Researcher: An arginine on a strand of the target, large ribosomal subunit protein bL9, offers both its side chain and its backbone to our 66-residue minibinder.

The target sequence is: MGKTIEVILLEDVAELGRSGDACRVRSGFARNFLFPKKLAVTMTAGTKRLIEKKRAEAAERLAREKVEAEVLLAKLEKLALACPVKVNADGRLFGSVSAADVLARLAAAGFELQKKQLAMYEPFKALGEHEVALHLHPEVRGRLKVTVVPDKTAAETAAQTE

The starting binder is: GGYEDLSPEEKEMYRIEERAFRKVMRKEFREEMRKRYPGMSEEEFERRFEERMKYEMPKFEKWFFE

Structure prediction before any mutation:
């Protein structure tokens, strides 16, 4: 019967768990692999306090991120974002507004978002007001107002036919 | 012989530990290769990585069995 010990993971280790998880492993595996690579430490009263501290720190960090996301959402909900799109002489769209276009306009307005934070499943193909779902944090979601407006370039080209 | 004599729980623990070992060693080696070949295409990188791992993993496993 091989000896097993309880360890606390210091990093995410595939198959064993995530940082902060306790797991039971053979003592040789811990001594020869986990400890030298600083992937885990032995469960002791001191290491239990360390993991409780790390868990508290992670919870505090997540709460801080939520507050930050809520502040950002409040700013974004007040934003009136205009995305120009080329139109032909009939006023029909000669293109669409993609998630990349929205991100570019947000960056120009001073907001750096990731594509995954926009729940925009298809491009906008019509003029006017649209709403894009925002996912800024697992507990913070909202909507961004996007107005698709005409870009004069294509209309000028078509107007020469008059 | 020996493996078959282990309880189901012991067999599962060995399998989990071996899989964890392999995944960690593969991850570390992949990171080192990325540092050495930063411009390599994903397809060429994966081919070379898998060929190198076939040769290198047995060396890593010798250390584990001590």

Modeller: That is target Arg26. The binder's first helix runs past it, also meeting the target's Glu15 loop and a helical stretch carrying Phe29, Phe33 and Lys37. These structures, and the binding effects judged from them, are computed rather than measured.

Researcher: The first mutant changes binder alanine 20 to leucine and glutamate 66 to asparagine. What happens?

Modeller: Ala20, in the first helix, rests against target Glu15 and Leu16, while terminal Glu66 has no lasting contact. The mutant ranks lower, so the starting design remains our reference, the best so far. The model cannot place the mutant reliably. Leucine may crowd the target loop, but the edits are not separated.

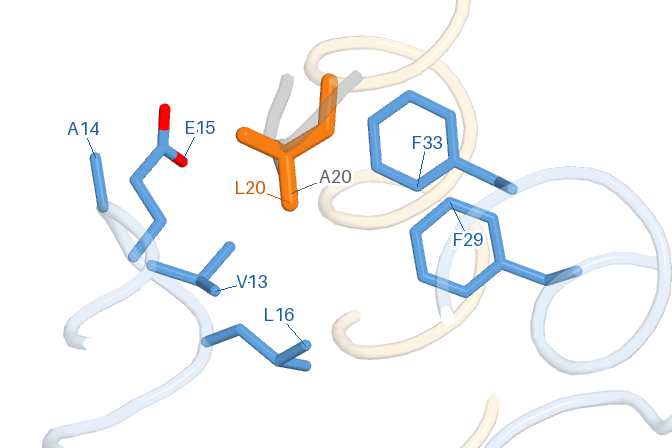
Alanine 20 to leucine, with the old side chain gray, the new one orange, and nearby target residues, including Glu15 and Leu16, blue. The close-ups each come from a single predicted structure, whose polar contacts are dashed; the discussion ignores those that don't recur across predictions.

Researcher: What about glutamate 4 to aspartate with lysine 62 to glutamate?

Modeller: Neither Glu4, in the opening loop, nor Lys62, in the second helix, steadily touches the target. Predicted affinity increases greatly, and both edits enter the reference. The new residues make no steady contact either, but binder Phe60 now meets target Phe29, and binder Phe64 lies against target Arg26 and forms a backbone hydrogen bond to it. Binder Met13 leaves target Val25, and binder Tyr14 leaves Arg26. Perhaps the second helix settles differently, though neither edit can take sole credit.

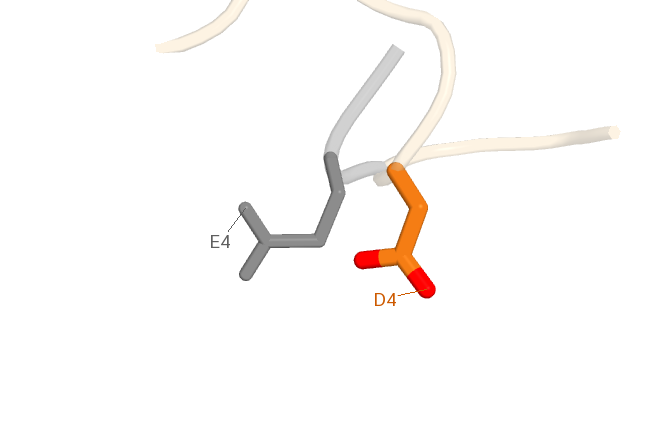
Glutamate 4 to aspartate, with no target residue near enough to draw.

Researcher: And glutamate 17 to glutamine?

Modeller: Glu17, in the first helix, touches target Val25, Arg26 and Phe29 and hydrogen-bonds to the Arg26 backbone. The modelled interaction gets stronger, making this the reference. Gln17 keeps that bond and the Val25 and Phe29 contacts. Binder Glu10 gains a salt bridge to Arg26, and binder Phe21 reaches Phe29. A neutral amide probably costs less to bury here than a charge.

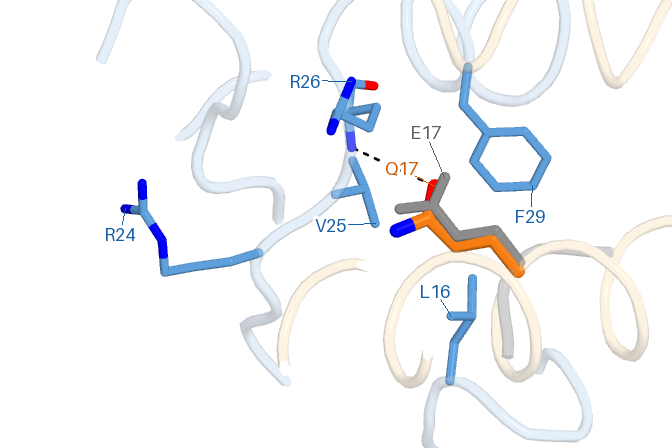
Glutamate 17 to glutamine, beside target Val25, Arg26 and Phe29.

Researcher: How does phenylalanine 21 to tyrosine fare with phenylalanine 65 to methionine?

Modeller: Phe21 sits against target Phe29 and Phe33, while Phe65, in the second helix, only grazes target Arg26. The pair is predicted to be tolerated, without displacing the reference. Both replacements keep those contacts, and tyrosine presumably supplies the same aromatic packing.

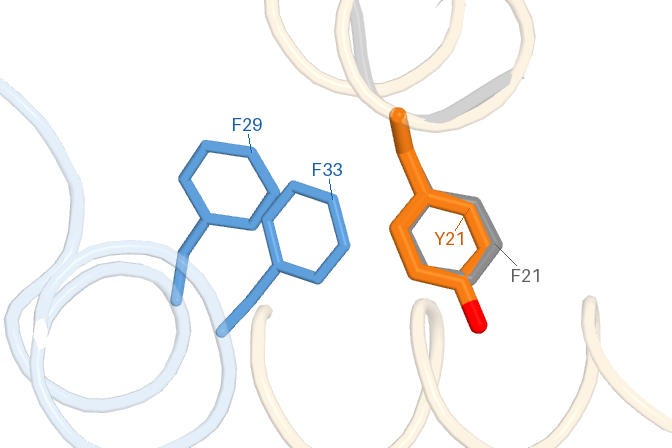
Phenylalanine 21 to tyrosine, with target Phe29 and Phe33.

Researcher: Suppose we change lysine 23 to methionine.

Modeller: Lys23, in the first helix, touches target Ala14 and forms a salt bridge with target Glu15. Predicted affinity hardly moves, and the reference stays. Met23 retains only the Ala14 contact, suggesting that this salt bridge contributes little.

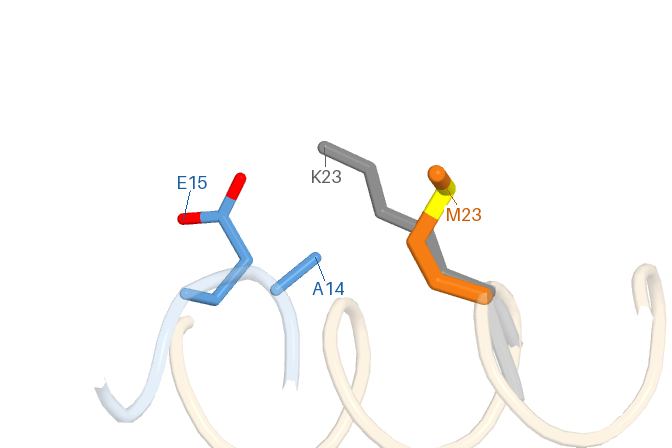
Lysine 23 to methionine, with target Ala14 and Glu15.

Researcher: What follows from alanine 20 to isoleucine and glutamate 28 to glutamine?

Modeller: Ala20 touches target Leu16, and Glu28, further along the helix, pairs with target Lys37. This mutant ranks far lower and is dropped. Ile20 reaches target Val13, Leu16 and Phe29, but binder Ile16, Arg19 and Lys23 lose packing against the target loop. Gln28 holds Lys37 by a hydrogen bond instead of a salt bridge. Extra bulk may push the loop away, and the lost charge may also matter.

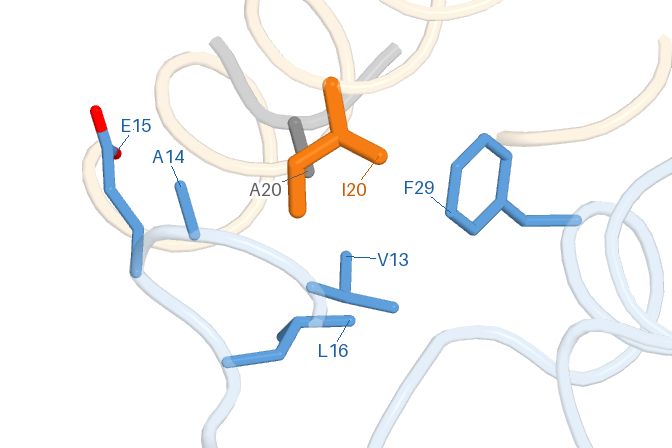
Alanine 20 to isoleucine, among target Val13, Leu16 and Phe29.

Researcher: And glutamate 12 to arginine with glutamate 31 to lysine?

Modeller: Both are first-helix positions without a steady target partner. The ranking is about the same, so the reference holds. The new side chains find no partner either, which probably explains why reversing their charges matters so little.

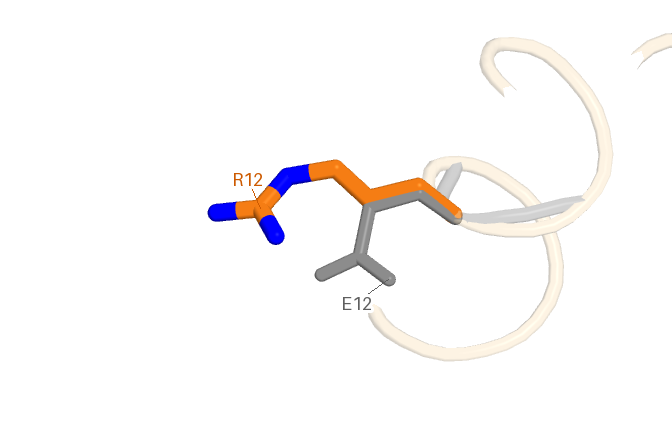
Glutamate 12 to arginine, with no target residue within drawing range.

Researcher: What about arginine 19 to lysine together with phenylalanine 21 to glutamine?

Modeller: Arg19 forms a salt bridge with target Glu15, and Phe21 meets target Phe29 and Phe33. By the model, this mutant is much less likely to bind, and it is set aside. No dependable arrangement emerges from which to read contacts. Losing the aromatic ring is a plausible cause, although the shorter lysine could contribute.

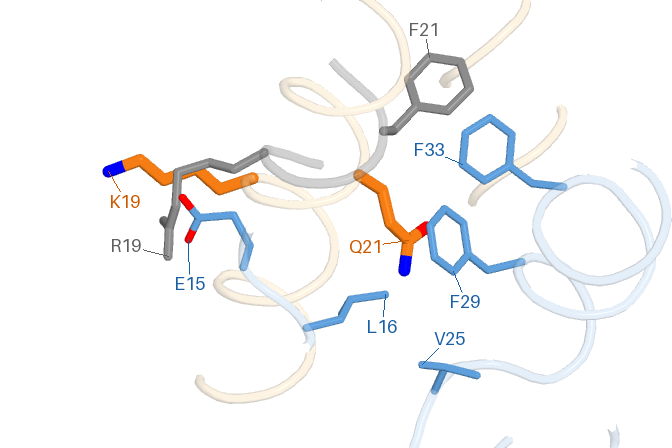
Phenylalanine 21 to glutamine and arginine 19 to lysine, overlaid on the reference pose near target Glu15, Phe29 and Phe33.

Researcher: What does glutamate 66 to glutamine do?

Modeller: In the current reference, Glu66 touches target Gly28, forms a salt bridge with target Arg31 and hydrogen-bonds to target Asn32. The modelled interaction is about as strong, and the edit is not kept. Gln66 still touches Gly28 and hydrogen-bonds to both other partners, so the side-chain charge seems dispensable.

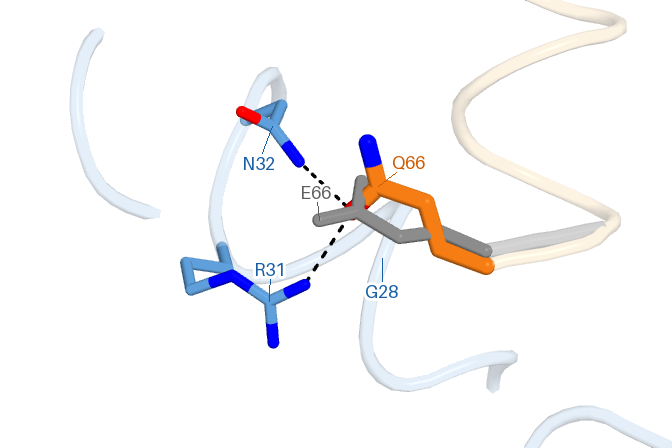
Glutamate 66 to glutamine, with target Gly28, Arg31 and Asn32.

Researcher: How about arginine 19 to asparagine plus phenylalanine 65 to glutamate?

Modeller: Arg19 pairs with target Glu15, and Phe65 brushes target Arg26. Predicted affinity decreases sharply, leaving the reference in place. Asn19 touches Glu15 without a salt bridge, while Glu65 skims target Gly28, Arg31 and Asn32. Despite some new contacts elsewhere, binder Glu10 and Phe64 lose their bonds to Arg26. Either the missing charge pair or a shifted helix end could be responsible.

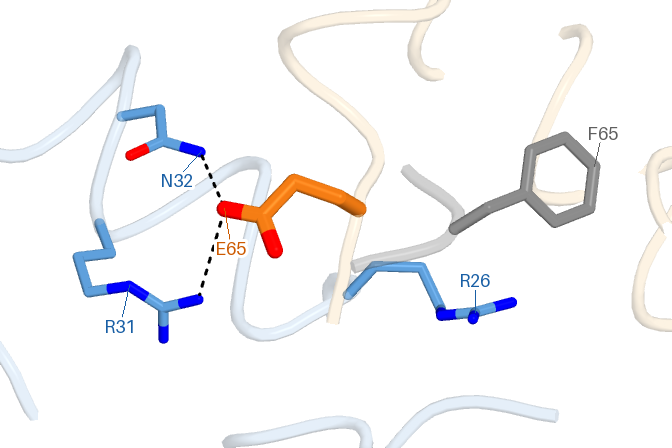
Phenylalanine 65 to glutamate, near target Arg26, Arg31 and Asn32.

Researcher: And methionine 13 to phenylalanine with phenylalanine 60 to glycine?

Modeller: Met13, in the first helix, lies against target Thr4 and Arg26, while Phe60, in the second, meets target Phe29. The pair is predicted to be severely damaging and is discarded. Phe13 touches target Thr4, Arg24 and Val25, Gly60 has no steady contact, and binder Glu10 and Phe64 let go of Arg26. Glycine removes a ring and may loosen the helix, but the bulkier Phe13 could share the blame.

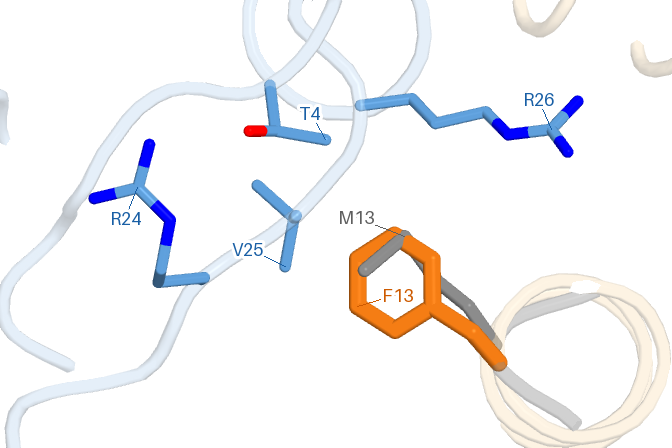
Methionine 13 to phenylalanine, with target Thr4, Arg24, Val25 and Arg26.

Researcher: What happens with phenylalanine 64 to methionine?

Modeller: Phe64 leans on target Arg26 and bonds to it through the backbone. The mutant ranks about level with the reference, which stays. Met64 keeps both interactions and adds target Phe29, while binder Trp63 reaches target Gly28 and binder Glu10 loses its salt bridge. A ring appears unnecessary here.

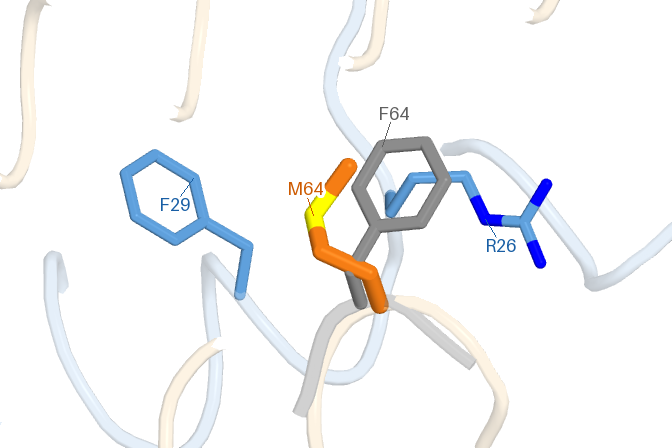
Phenylalanine 64 to methionine, beside target Arg26 and Phe29.

Researcher: Take methionine 13 to glutamate with lysine 23 to glycine.

Modeller: Met13 contacts target Thr4 and Arg26, and Lys23 contacts target Ala14 and Glu15. Predicted affinity is essentially unchanged, as is the reference. Glu13 forms a salt bridge with Arg26, and Gly23 loses touch with the target. The new charge pair may offset the losses, or those contacts may be worth little.

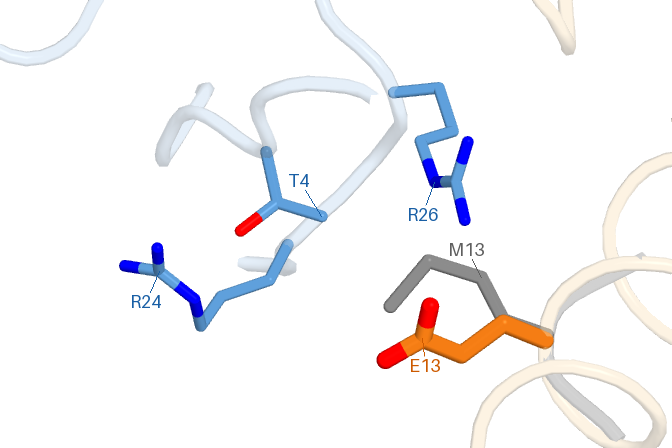
Methionine 13 to glutamate, with target Thr4, Arg24 and Arg26.

Researcher: What about glutamate 28 to serine and glutamate 66 to alanine?

Modeller: Glu28 pairs with target Lys37, while Glu66 meets target Gly28, Arg31 and Asn32. The modelled interaction gets much weaker, and neither edit is kept. The binder's placement becomes uncertain. Removing both salt bridges may release its hold on the target helix, though their shares cannot be separated.

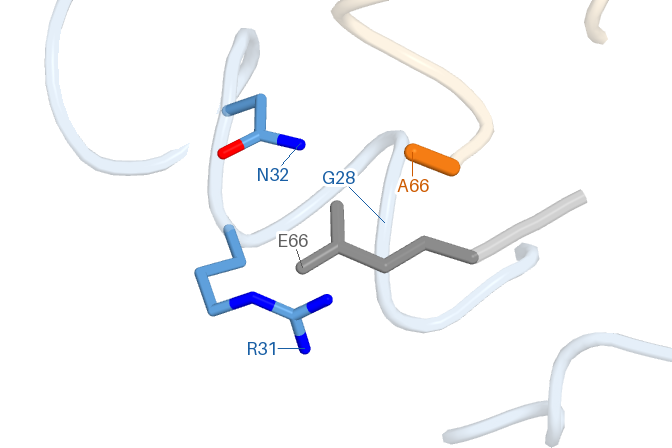
Glutamate 66 to alanine, with target Gly28, Arg31 and Asn32.

Researcher: And glutamate 66 to asparagine alone?

Modeller: Glu66 starts with those same partners. This edit is predicted to be neutral, so the reference stands. Asn66 only brushes target Ser27 and Arg31, suggesting the terminal bonds are optional. That casts suspicion on binder Ser28 in the previous mutant and Leu20 in the first, although the first had a different background.

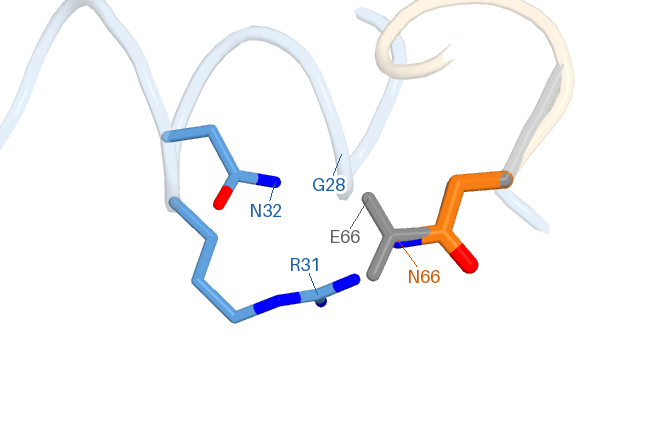
Glutamate 66 to asparagine, near target Gly28, Arg31 and Asn32.

Researcher: How do glutamate 10 to aspartate and lysine 23 to aspartate fare?

Modeller: Glu10, in the first helix, pairs with target Arg26, and Lys23 meets target Ala14 and Glu15. The mutant is about as likely to bind, by the model, and is not adopted. Asp10 preserves its salt bridge, while Asp23 keeps only Ala14. Position 23 again seems undemanding.

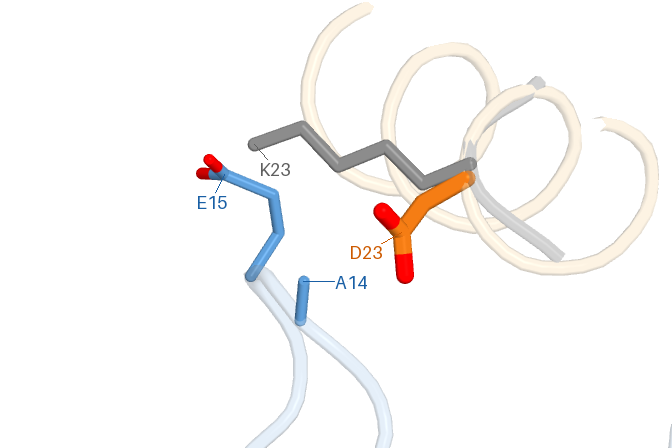
Lysine 23 to aspartate, beside target Ala14 and Glu15.

Researcher: What of glutamate 28 to histidine with phenylalanine 64 to leucine?

Modeller: Glu28 holds target Lys37, and Phe64 holds target Arg26. The mutant ranks much lower, so we keep the reference. His28 has no stable contact. Leu64 touches target Arg26 and Phe29 without the backbone bond, the binder's end rearranges around target Asn32, and binder Glu10 loses its salt bridge. Every mutant replacing Glu28 so far fares badly, implicating its charge, though always alongside another edit.

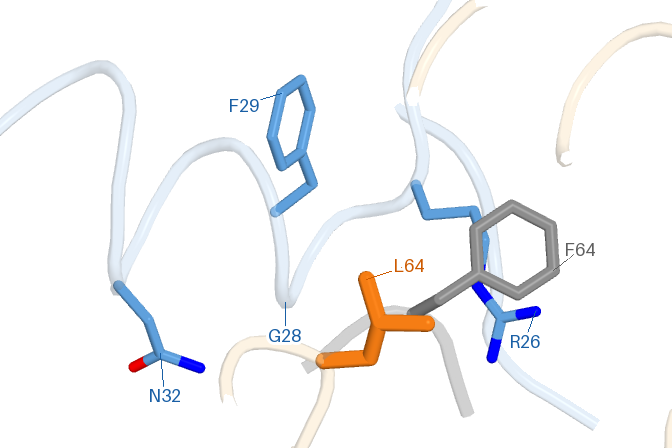
Phenylalanine 64 to leucine, with target Arg26, Gly28, Phe29 and Asn32.

Researcher: And phenylalanine 21 to lysine with phenylalanine 65 to histidine?

Modeller: Phe21 rests on target Phe29 and Phe33, and Phe65 lightly touches target Arg26. Predicted affinity decreases steeply, and the pair is dropped. Lys21 keeps only Phe33, and His65 has no steady partner. Binder Phe60 leaves Phe29, and binder Glu10 and Phe64 lose their bonds to Arg26. With tyrosine tolerated at 21, the likeliest reading is that this patch favors a ring, though His65 may contribute.

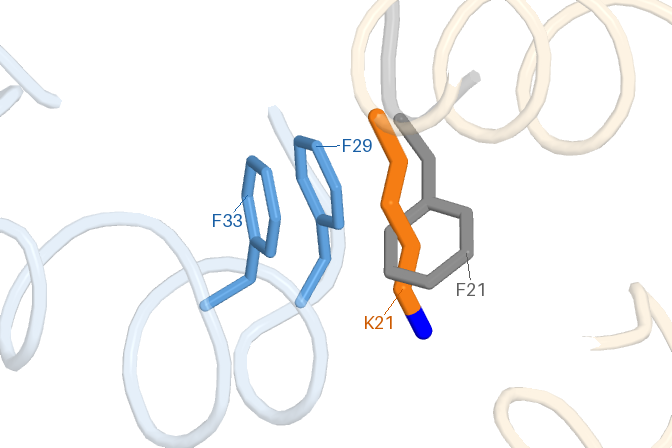
Phenylalanine 21 to lysine, beside target Phe29 and Phe33.

Researcher: What does leucine 6 to isoleucine change?

Modeller: Leu6, in the opening loop, just reaches target Arg26. The modelled interaction stays much the same, and the reference is retained. Ile6 makes no steady contact, so that glancing touch probably adds little.

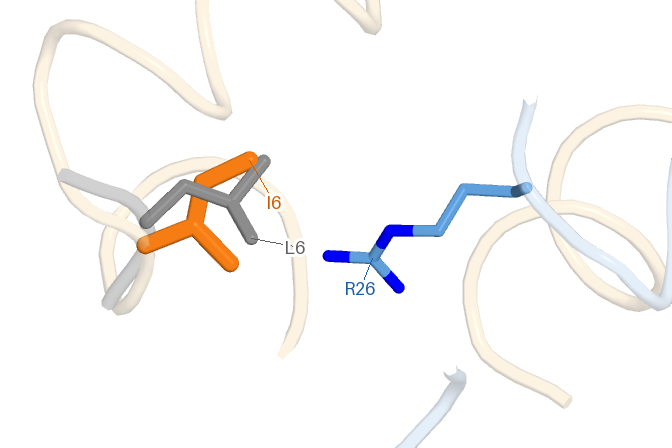
Leucine 6 to isoleucine, with target Arg26.

Researcher: Which design is best overall?

Modeller: The one carrying glutamate 4 to aspartate, lysine 62 to glutamate and glutamate 17 to glutamine. It ranks far higher than the start, with a confidently predicted interface.

Its sequence is: GGYDDLSPEEKEMYRIQERAFRKVMRKEFREEMRKRYPGMSEEEFERRFEERMKYEMPKFEEWFFE

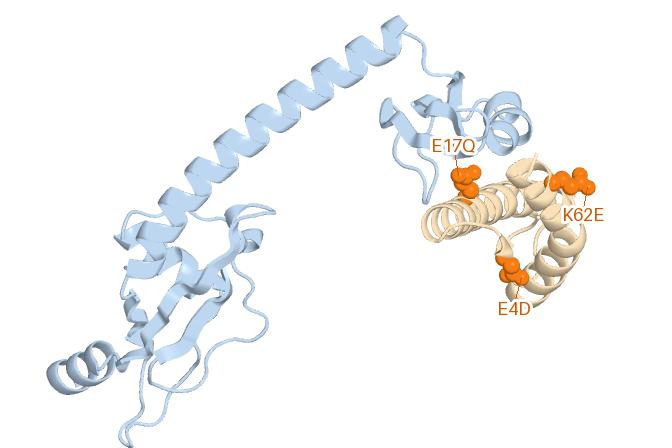
The whole final complex, with the target pale blue, the binder pale orange and side chains differing from the start as orange spheres.

Researcher: So what does this target want from a binder?

Modeller: The predictions favor a hydrophobic cover for target Phe29 and Phe33, built from an aromatic ring at binder position 21 with Val24, Met25, Phe60 and Trp63. They favor neutral glutamine at 17, bonded to the target's Arg26 backbone, which is the only gain traced to a single edit. Phenylalanine or methionine at 64 also holds Arg26, and binder Asp4 with Glu62 seems to help indirectly.

Paired edits suggest keeping a small residue at 20 against target Leu16, an acid at 28 for target Lys37 and, less certainly, arginine at 19 for target Glu15. With the same caution, the predictions argue against bulk at 20, a polar side chain without a ring at 21, and glycine at 60. Binder positions 23 and 66 appear permissive despite their salt bridges, so a visible contact need not be an important one.